# Redesigning a nanobody against a DUF1893 protein

The target is a DUF1893 domain-containing protein from Bacillota, and the sequence shown may be just one domain of it.

Target sequence: MNQAMKKAKETFAQGNYTCVWCRDDELLTSKEAGLRPLLTRIREGKDLSGFYAADKIVGRAAAFLYVKLGAAGVYAPVMSRGAKELLAEYNIPAEADELTENIRNRQNTGLCPMECAVSSCGSPEAAYAAILEAIRKMQQK

Starting nanobody: QVQLVESGGGLVQVGGSLRLSCVVSGSVSSLGFLGWYRQAPGKRREMVADITSSGIADYAGSVKGRFTISRDNAKKTSYLQMNNVKPEDTGVYYCRLLSKGIYWGQGTQVTVSS

This is the structural model for those sequences.
Amino acid sequence: MNQAMKKAKETFAQGNYTCVWCRDDELLTSKEAGLRPLLTRIREGKDLSGFYAADKIVGRAAAFLYVKLGAAGVYAPVMSRGAKELLAEYNIPAEADELTENIRNRQNTGLCPMECAVSSCGSPEAAYAAILEAIRKMQQK
Amino acid sequence: QVQLVESGGGLVQVGGSLRLSCVVSGSVSSLGFLGWYRQAPGKRREMVADITSSGIADYAGSVKGRFTISRDNAKKTSYLQMNNVKPEDTGVYYCRLLSKGIYWGQGTQVTVSS
Repeated sequence: MNQAMKKAKETFAQGNYTCVWCRDDELLTSKEAGLRPLLTRIREGKDLSGFYAADKIVGRAAAFLYVKLGAAGVYAPVMSRGAKELLAEYNIPAEADELTENIRNRQNTGLCPMECAVSSCGSPEAAYAAILEAIRKMQQK
Repeated sequence: QVQLVESGGGLVQVGGSLRLSCVVSGSVSSLGFLGWYRQAPGKRREMVADITSSGIADYAGSVKGRFTISRDNAKKTSYLQMNNVKPEDTGVYYCRLLSKGIYWGQGTQVTVSS
């Protein structure tokens, strides 16, 4: 196991983080829900080159953003099969404790809204645009 | 099959301006993110800016307000307008296309002199 990936997973397991990213000795953490940690890095003009991620739940929406950000590898306790396949297409190693067919909403009554938004997307650009539009609609603007 | 060719690099004085161009050639099924990255000696390659086919741009904090990314989809070209350049802007600038794959150009040197 890569040393940075090991550190990311250990830090993630020991805290209440939603995601942890590690590159060499640089450690970044977030407790923000959903895609917000990834969208924040994008809006700040940062990337994840060289970073290994431990992320609470990774579906196709998060996977597209990890591709855009250039992550070196992704681990999640729960990952959708579509997300793992997508990361593999872009040569990003992906590891999960459990593979699911779908990422469900918080109430477990349907698909995660972001998973719905990217369900027909075939590229990171299309997914990014769809995610931004979905967020705009949720804010009613 | 897909090639990205940067041009416009060179020597520029502090406070000056330079415009980089990147032409995408070859068969691509869709346009994706067109972006610019840079690498200074001994440093990691870092994102400078990228732009969607519809014009949504994101910038590194260090270049906001000084650099502008744009694109011409008909010409498959992206542009990076670099204004008020600083010594820390020195490096090799790479064009990137992120679509169904990840494609990089060969890089063009920008050197900011005092």

The target's site is mostly helical, with charged Lys68 and Glu125 alongside Pro124, Tyr90, Tyr128 and Leu132. Arg23, Asp24 and the stretch from Ile42 to Asp47 complete it. Nanobody residues are numbered sequentially along the chain. Nothing here is measured in a lab: the structures are computed, and each effect is judged from the predicted interface.

## Arginine 96 to aspartate

What does reversing a charge in the binder's CDR3 do? The variant scores far below the starting design. Arg96 only grazes the target's Lys68, and an aspartate might seem a natural partner for that lysine, yet no reliable pose emerges. So light a contact does not explain the loss.

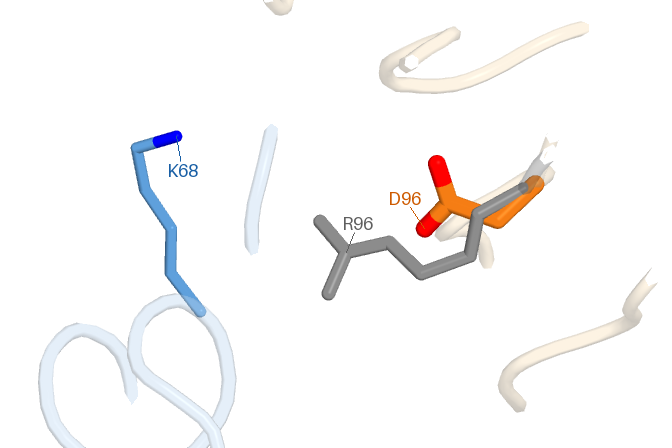
Arginine 96 to aspartate, laid onto the earlier pose near Lys68, with the old side chain gray, the new one orange and the target blue. Each close-up shows one of several predicted models, with close polar atoms joined by dashes; the text counts only contacts that most of the models share.

## Phenylalanine 33 to arginine and threonine 52 to aspartate

How do two new charges fare? Predicted binding is far weaker, with no dependable pose. The binder's Phe33 originally rests against the target's Lys68, Pro124, Glu125 and Tyr128, and its Thr52 against Glu125. Losing the ring could hurt, as could placing an acid beside Glu125, but the pair cannot be separated.

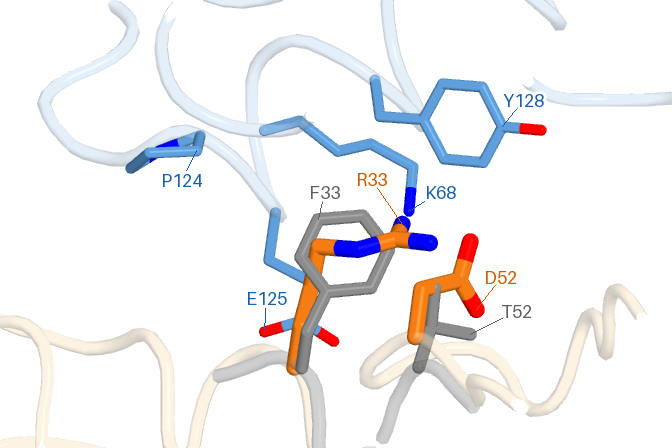
Phenylalanine 33 to arginine and threonine 52 to aspartate, laid onto the earlier pose with target Lys68, Pro124, Glu125 and Tyr128.

## Glycine 32 to glutamine and tyrosine 59 to leucine

What happens when two lightly touching residues change? This variant is predicted to bind much worse and cannot be placed with confidence. Beforehand, the binder's Gly32 brushes the target's Glu125, and its Tyr59 brushes Arg43, Glu44 and Gly45. Glycine may supply a backbone shape that CDR1 needs, though either replacement could be responsible.

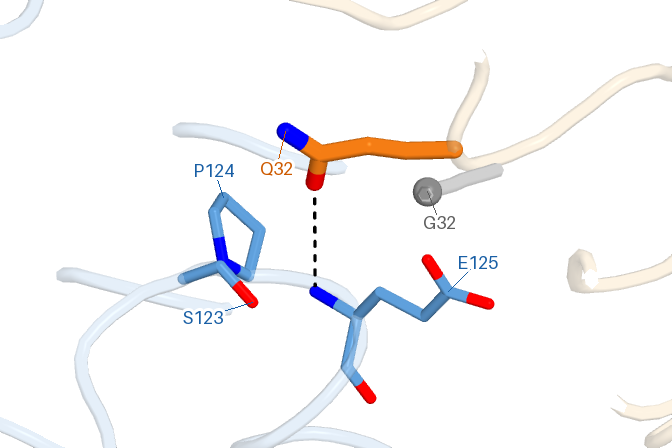
Glycine 32 to glutamine, with target Ser123, Pro124 and Glu125.

## Serine 99 to tyrosine and lysine 100 to leucine

What comes of making CDR3 more hydrophobic? The result scores far below the working design, still the starting sequence, and its pose is uncertain. The binder's Ser99 has a backbone hydrogen bond to the target's Tyr90, which Lys100 just reaches. Either replacement might reshape the loop and displace that bond.

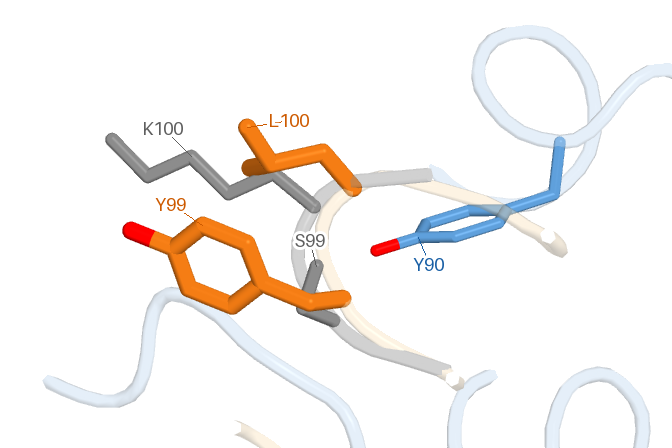
Serine 99 to tyrosine and lysine 100 to leucine, laid onto the earlier pose beside target Tyr90.

## Threonine 52 to tyrosine

How does an aromatic ring do at this CDR2 position? It is predicted to bind far more weakly. The binder's compact Thr52 sits against the target's Glu125, whereas tyrosine yields no trustworthy pose. This lone replacement suggests the position is selective, perhaps because space is limited.

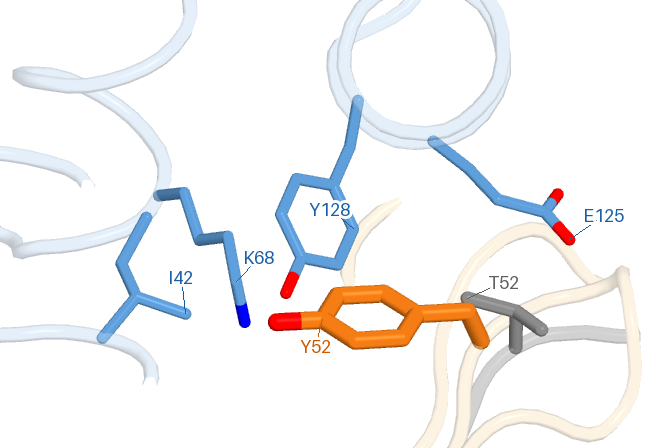
Threonine 52 to tyrosine, laid onto the earlier pose with target Ile42, Lys68, Glu125 and Tyr128.

## Phenylalanine 33 to leucine

What follows from swapping one hydrophobic side chain for another in CDR1? The variant scores far lower, without a convincing pose. Leucine lacks the flat face that the binder's Phe33 lays against the target's Lys68, Pro124, Glu125 and Tyr128. Ring shape and size probably matter here, which also fits the earlier arginine variant.

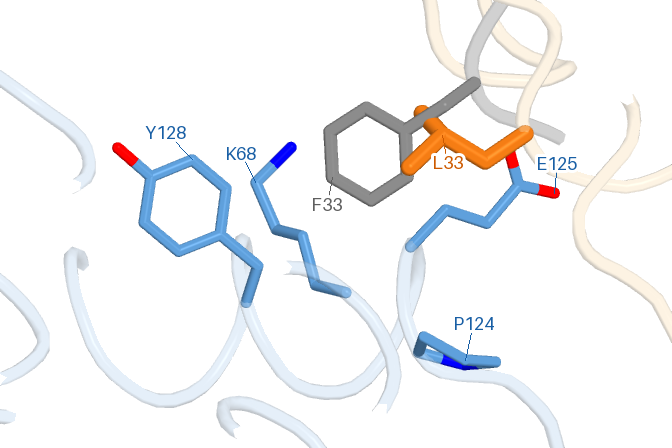
Phenylalanine 33 to leucine, with target Lys68, Pro124, Glu125 and Tyr128.

## Tyrosine 59 to valine

What does a smaller residue at the edge of CDR2 do? The variant is predicted to bind better and becomes the working design. Like the tyrosine, the binder's Val59 skims the target's Glu44 and Gly45, though it no longer reaches Arg43. Elsewhere, the binder's Arg96 gains a hydrogen bond to the backbone of the target's Lys68. The benefit may therefore be indirect, through a small shift in how the nanobody sits.

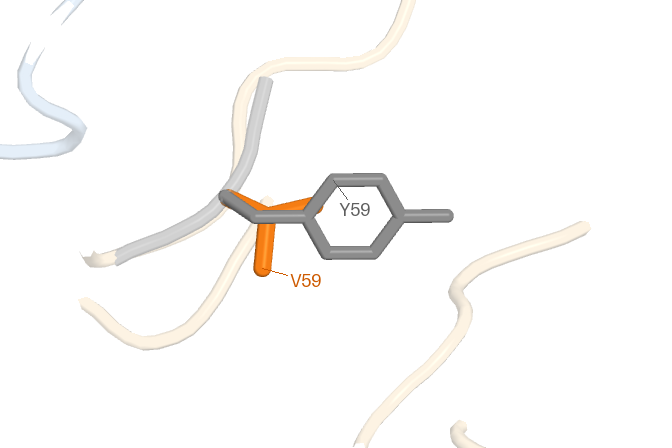
Tyrosine 59 to valine, with no target residue near enough to draw.

## Isoleucine 56 to leucine

What is the effect of moving a side-chain branch? This variant scores above the working design and takes its place, keeping Val59. The binder's Ile56 leans on the target's Leu132, while Leu56 lies against Tyr128. Branching farther from the backbone plausibly lets leucine fit that aromatic ring more snugly.

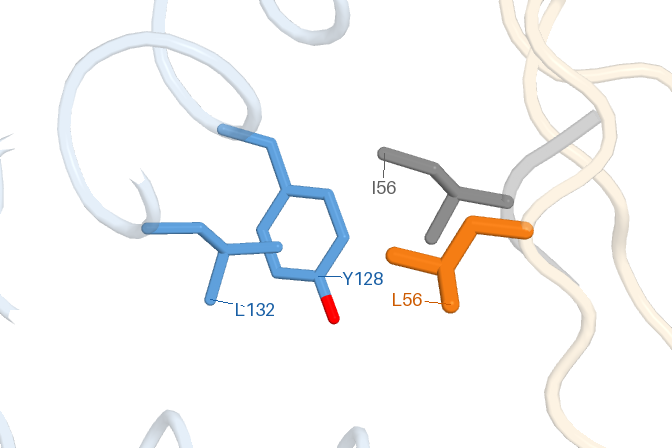
Isoleucine 56 to leucine, with target Tyr128 and Leu132.

## Serine 53 to methionine and valine 59 to tyrosine

How does methionine fare alongside a restored tyrosine? Predicted binding is much weaker. The binder's Ser53 makes backbone and side-chain hydrogen bonds to the target's Glu125, but Met53 merely rests against it. Tyr59 grazes the target's Glu44 and Gly45 as valine does, and the binder's Leu56 comes off Tyr128. The missing hydrogen bonds are a likely cause, although this variant also undoes a favorable replacement.

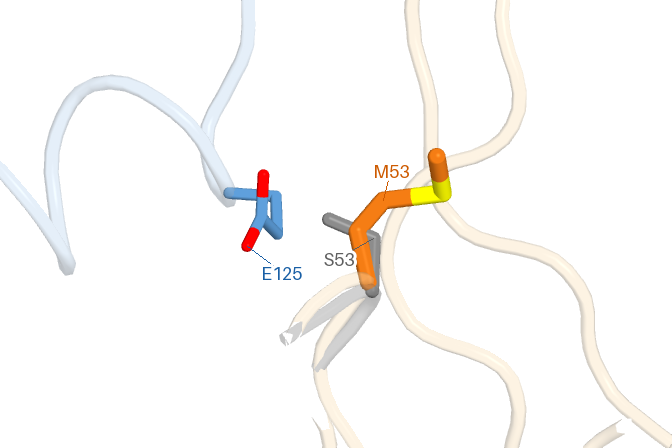
Serine 53 to methionine, beside target Glu125.

## Valine 28 to isoleucine

What does one extra carbon in CDR1 change? The variant scores about level with the working design, so Val28 stays. Neither side chain touches the target consistently. The binder's Leu98 loses its packing against the target's Tyr90, at no apparent cost.

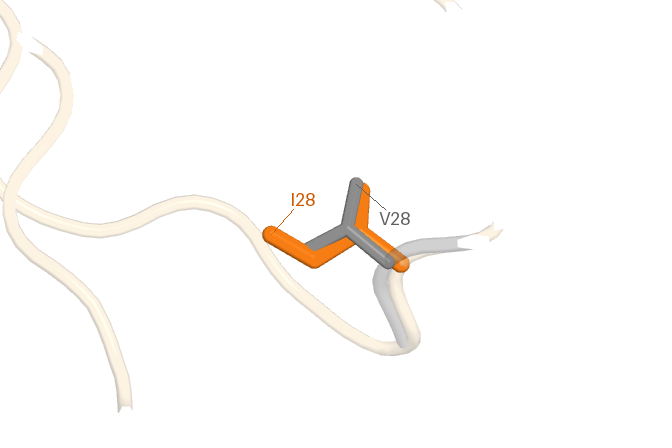
Valine 28 to isoleucine, with no target residue close enough to show.

## Leucine 31 to alanine and serine 54 to glutamate

What happens when CDR1 loses bulk and CDR2 gains a charge? The variant is predicted to bind more tightly, and both replacements join the working design. Both binder positions only brush the target's Glu125, before and after, and the binder's Arg96 loses its hydrogen bond to the target's Lys68. These contacts do not account for the gain, and neither replacement can be credited alone.

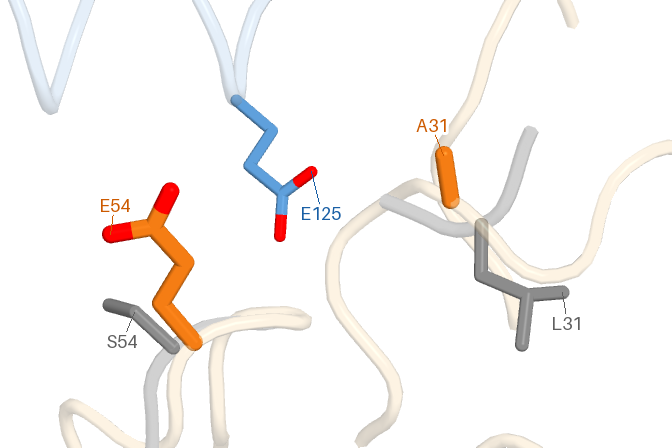
Leucine 31 to alanine and serine 54 to glutamate, near target Glu125.

## Glycine 32 to histidine and threonine 52 to glutamate

How do longer polar side chains do here? They score far below the working design and leave no credible pose. By now the binder's Gly32 has a backbone hydrogen bond to the target's Glu125, and Thr52 still presses against that residue. Histidine could disturb the bond, while glutamate could crowd or repel Glu125.

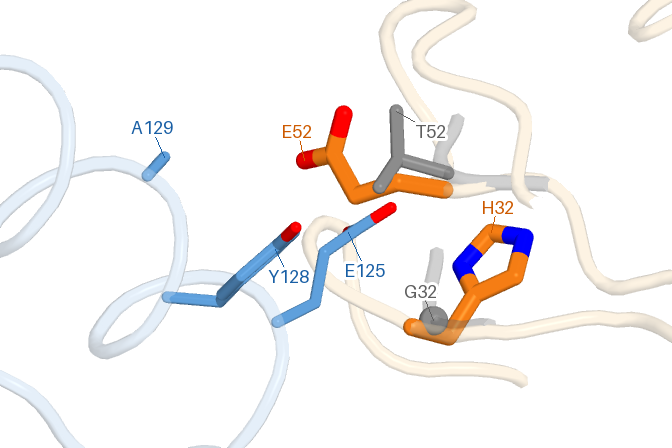
Glycine 32 to histidine and threonine 52 to glutamate, laid onto the earlier pose with target Glu125, Tyr128 and Ala129.

## Glutamate 54 to leucine

What does trading this charge for a hydrophobic group do? The variant is predicted to bind worse, so Glu54 remains. Either residue makes only glancing contact with the target's Glu125, though the binder's framework Met47 now loses its packing against the target's Lys46. A polar residue may suit this peripheral position, but the comparison does not show that glutamate beats the original serine.

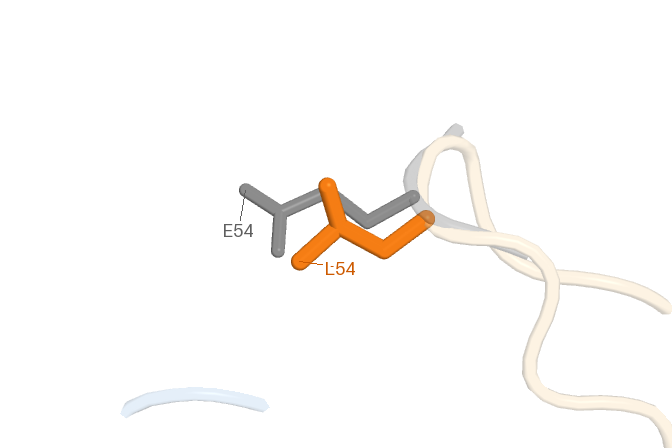
Glutamate 54 to leucine, with no target residue within drawing range.

## Glycine 32 to valine and serine 99 to arginine

What results from enlarging two small loop residues? Predicted binding is far worse, and the pose is unresolved. In the working design, the binder's Gly32 and Ser99 form backbone hydrogen bonds to the target's Glu125 and Tyr90, respectively. Such bonds depend on loop shape, which larger side chains may alter. Neither position is ever changed alone, so their separate roles stay uncertain.

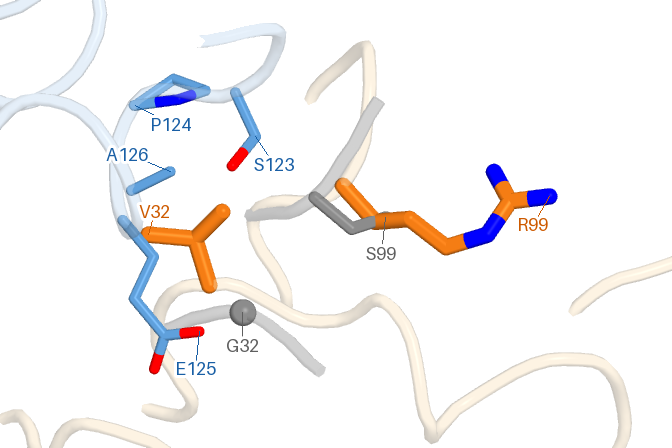
Glycine 32 to valine and serine 99 to arginine, laid onto the earlier pose with target Ser123, Pro124, Glu125 and Ala126.

## Leucine 98 to phenylalanine

How does a ring fare at this CDR3 position? It scores far below the working design. The binder's Leu98 nestles against the target's Lys68 and Pro124, and Phe98 reaches Val67 and Tyr90 as well. The binder's Leu56 also picks up the target's Leu132, and its Arg96 is no longer close to the like charge of Lys68. All this looks favorable, so the contacts leave the outcome unexplained. Touching more of the target need not mean fitting it better.

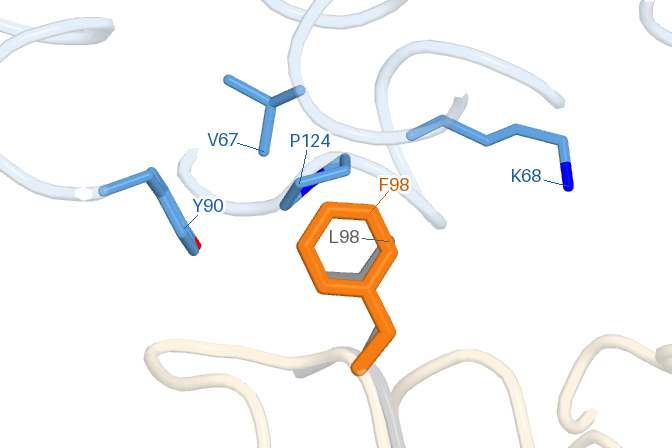
Leucine 98 to phenylalanine, with target Val67, Lys68, Tyr90 and Pro124.

## Serine 53 to threonine

What does adding a methyl group beside the hydroxyl do? Predicted binding is essentially unchanged, and Ser53 is kept. The binder's Thr53 preserves the backbone and side-chain hydrogen bonds to the target's Glu125. Together with the methionine variant, this suggests that a short hydroxyl side chain is what counts.

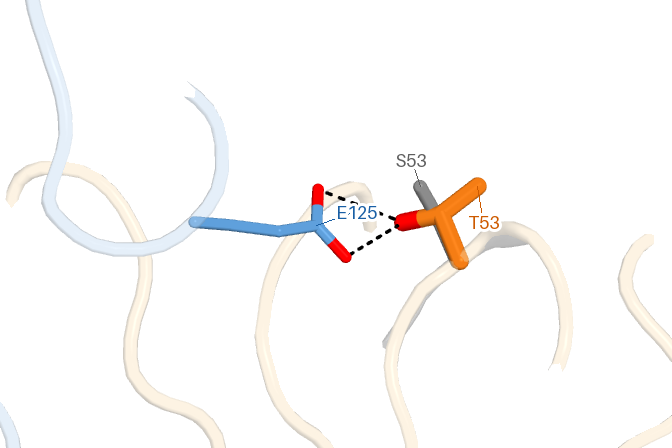
Serine 53 to threonine, beside target Glu125.

## The resulting design

The best design overall carries tyrosine 59 to valine, isoleucine 56 to leucine, leucine 31 to alanine and serine 54 to glutamate. It is predicted to bind far better than the starting nanobody, with a confidently modelled interface.

Final nanobody: QVQLVESGGGLVQVGGSLRLSCVVSGSVSSAGFLGWYRQAPGKRREMVADITSEGLADVAGSVKGRFTISRDNAKKTSYLQMNNVKPEDTGVYYCRLLSKGIYWGQGTQVTVSS

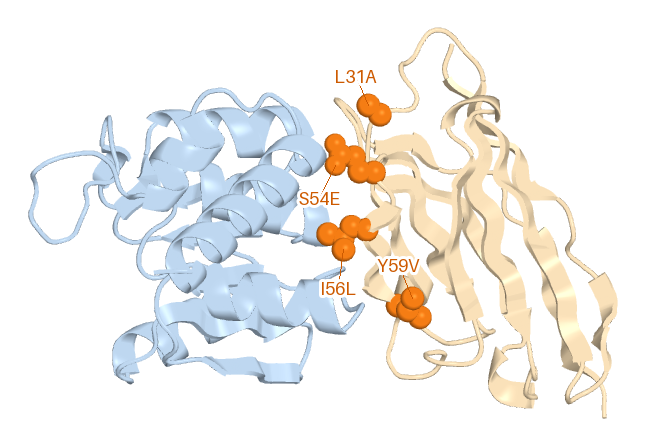
The whole final complex, with the target pale blue, the binder pale orange and the side chains that differ from the start as orange spheres.

## What this target wants from a binder

The predictions favor an aromatic ring at binder position 33, against the target's Lys68, Pro124, Glu125 and Tyr128. Around Glu125 they favor small residues: Gly32 with its backbone hydrogen bond, compact Thr52, and serine or threonine at 53. Leucine suits position 56, against the target's Tyr128, and position 98, against Lys68 and Pro124. The binder's Ser99 and Lys100 hold the target's Tyr90 through backbone hydrogen bonds, with Ile102 packed against it.

Salt bridges join the binder's Arg44, Asp50 and Asp58 to the target's Asp24, Lys68 and Arg43, respectively. Asp58 also hydrogen-bonds to Tyr128, and the binder's Met47 covers Gly45 and Lys46, though none of these binder positions is tested by replacement.

At the binder's edges, the predictions prefer valine to tyrosine at 59 and favor Ala31 together with Glu54. They argue against leucine at 33 or 54, tyrosine at 52, aspartate at 96 and phenylalanine at 98. Larger residues at 32 and 99, acids at 52 and methionine at 53 also look risky, although that evidence comes only from paired replacements.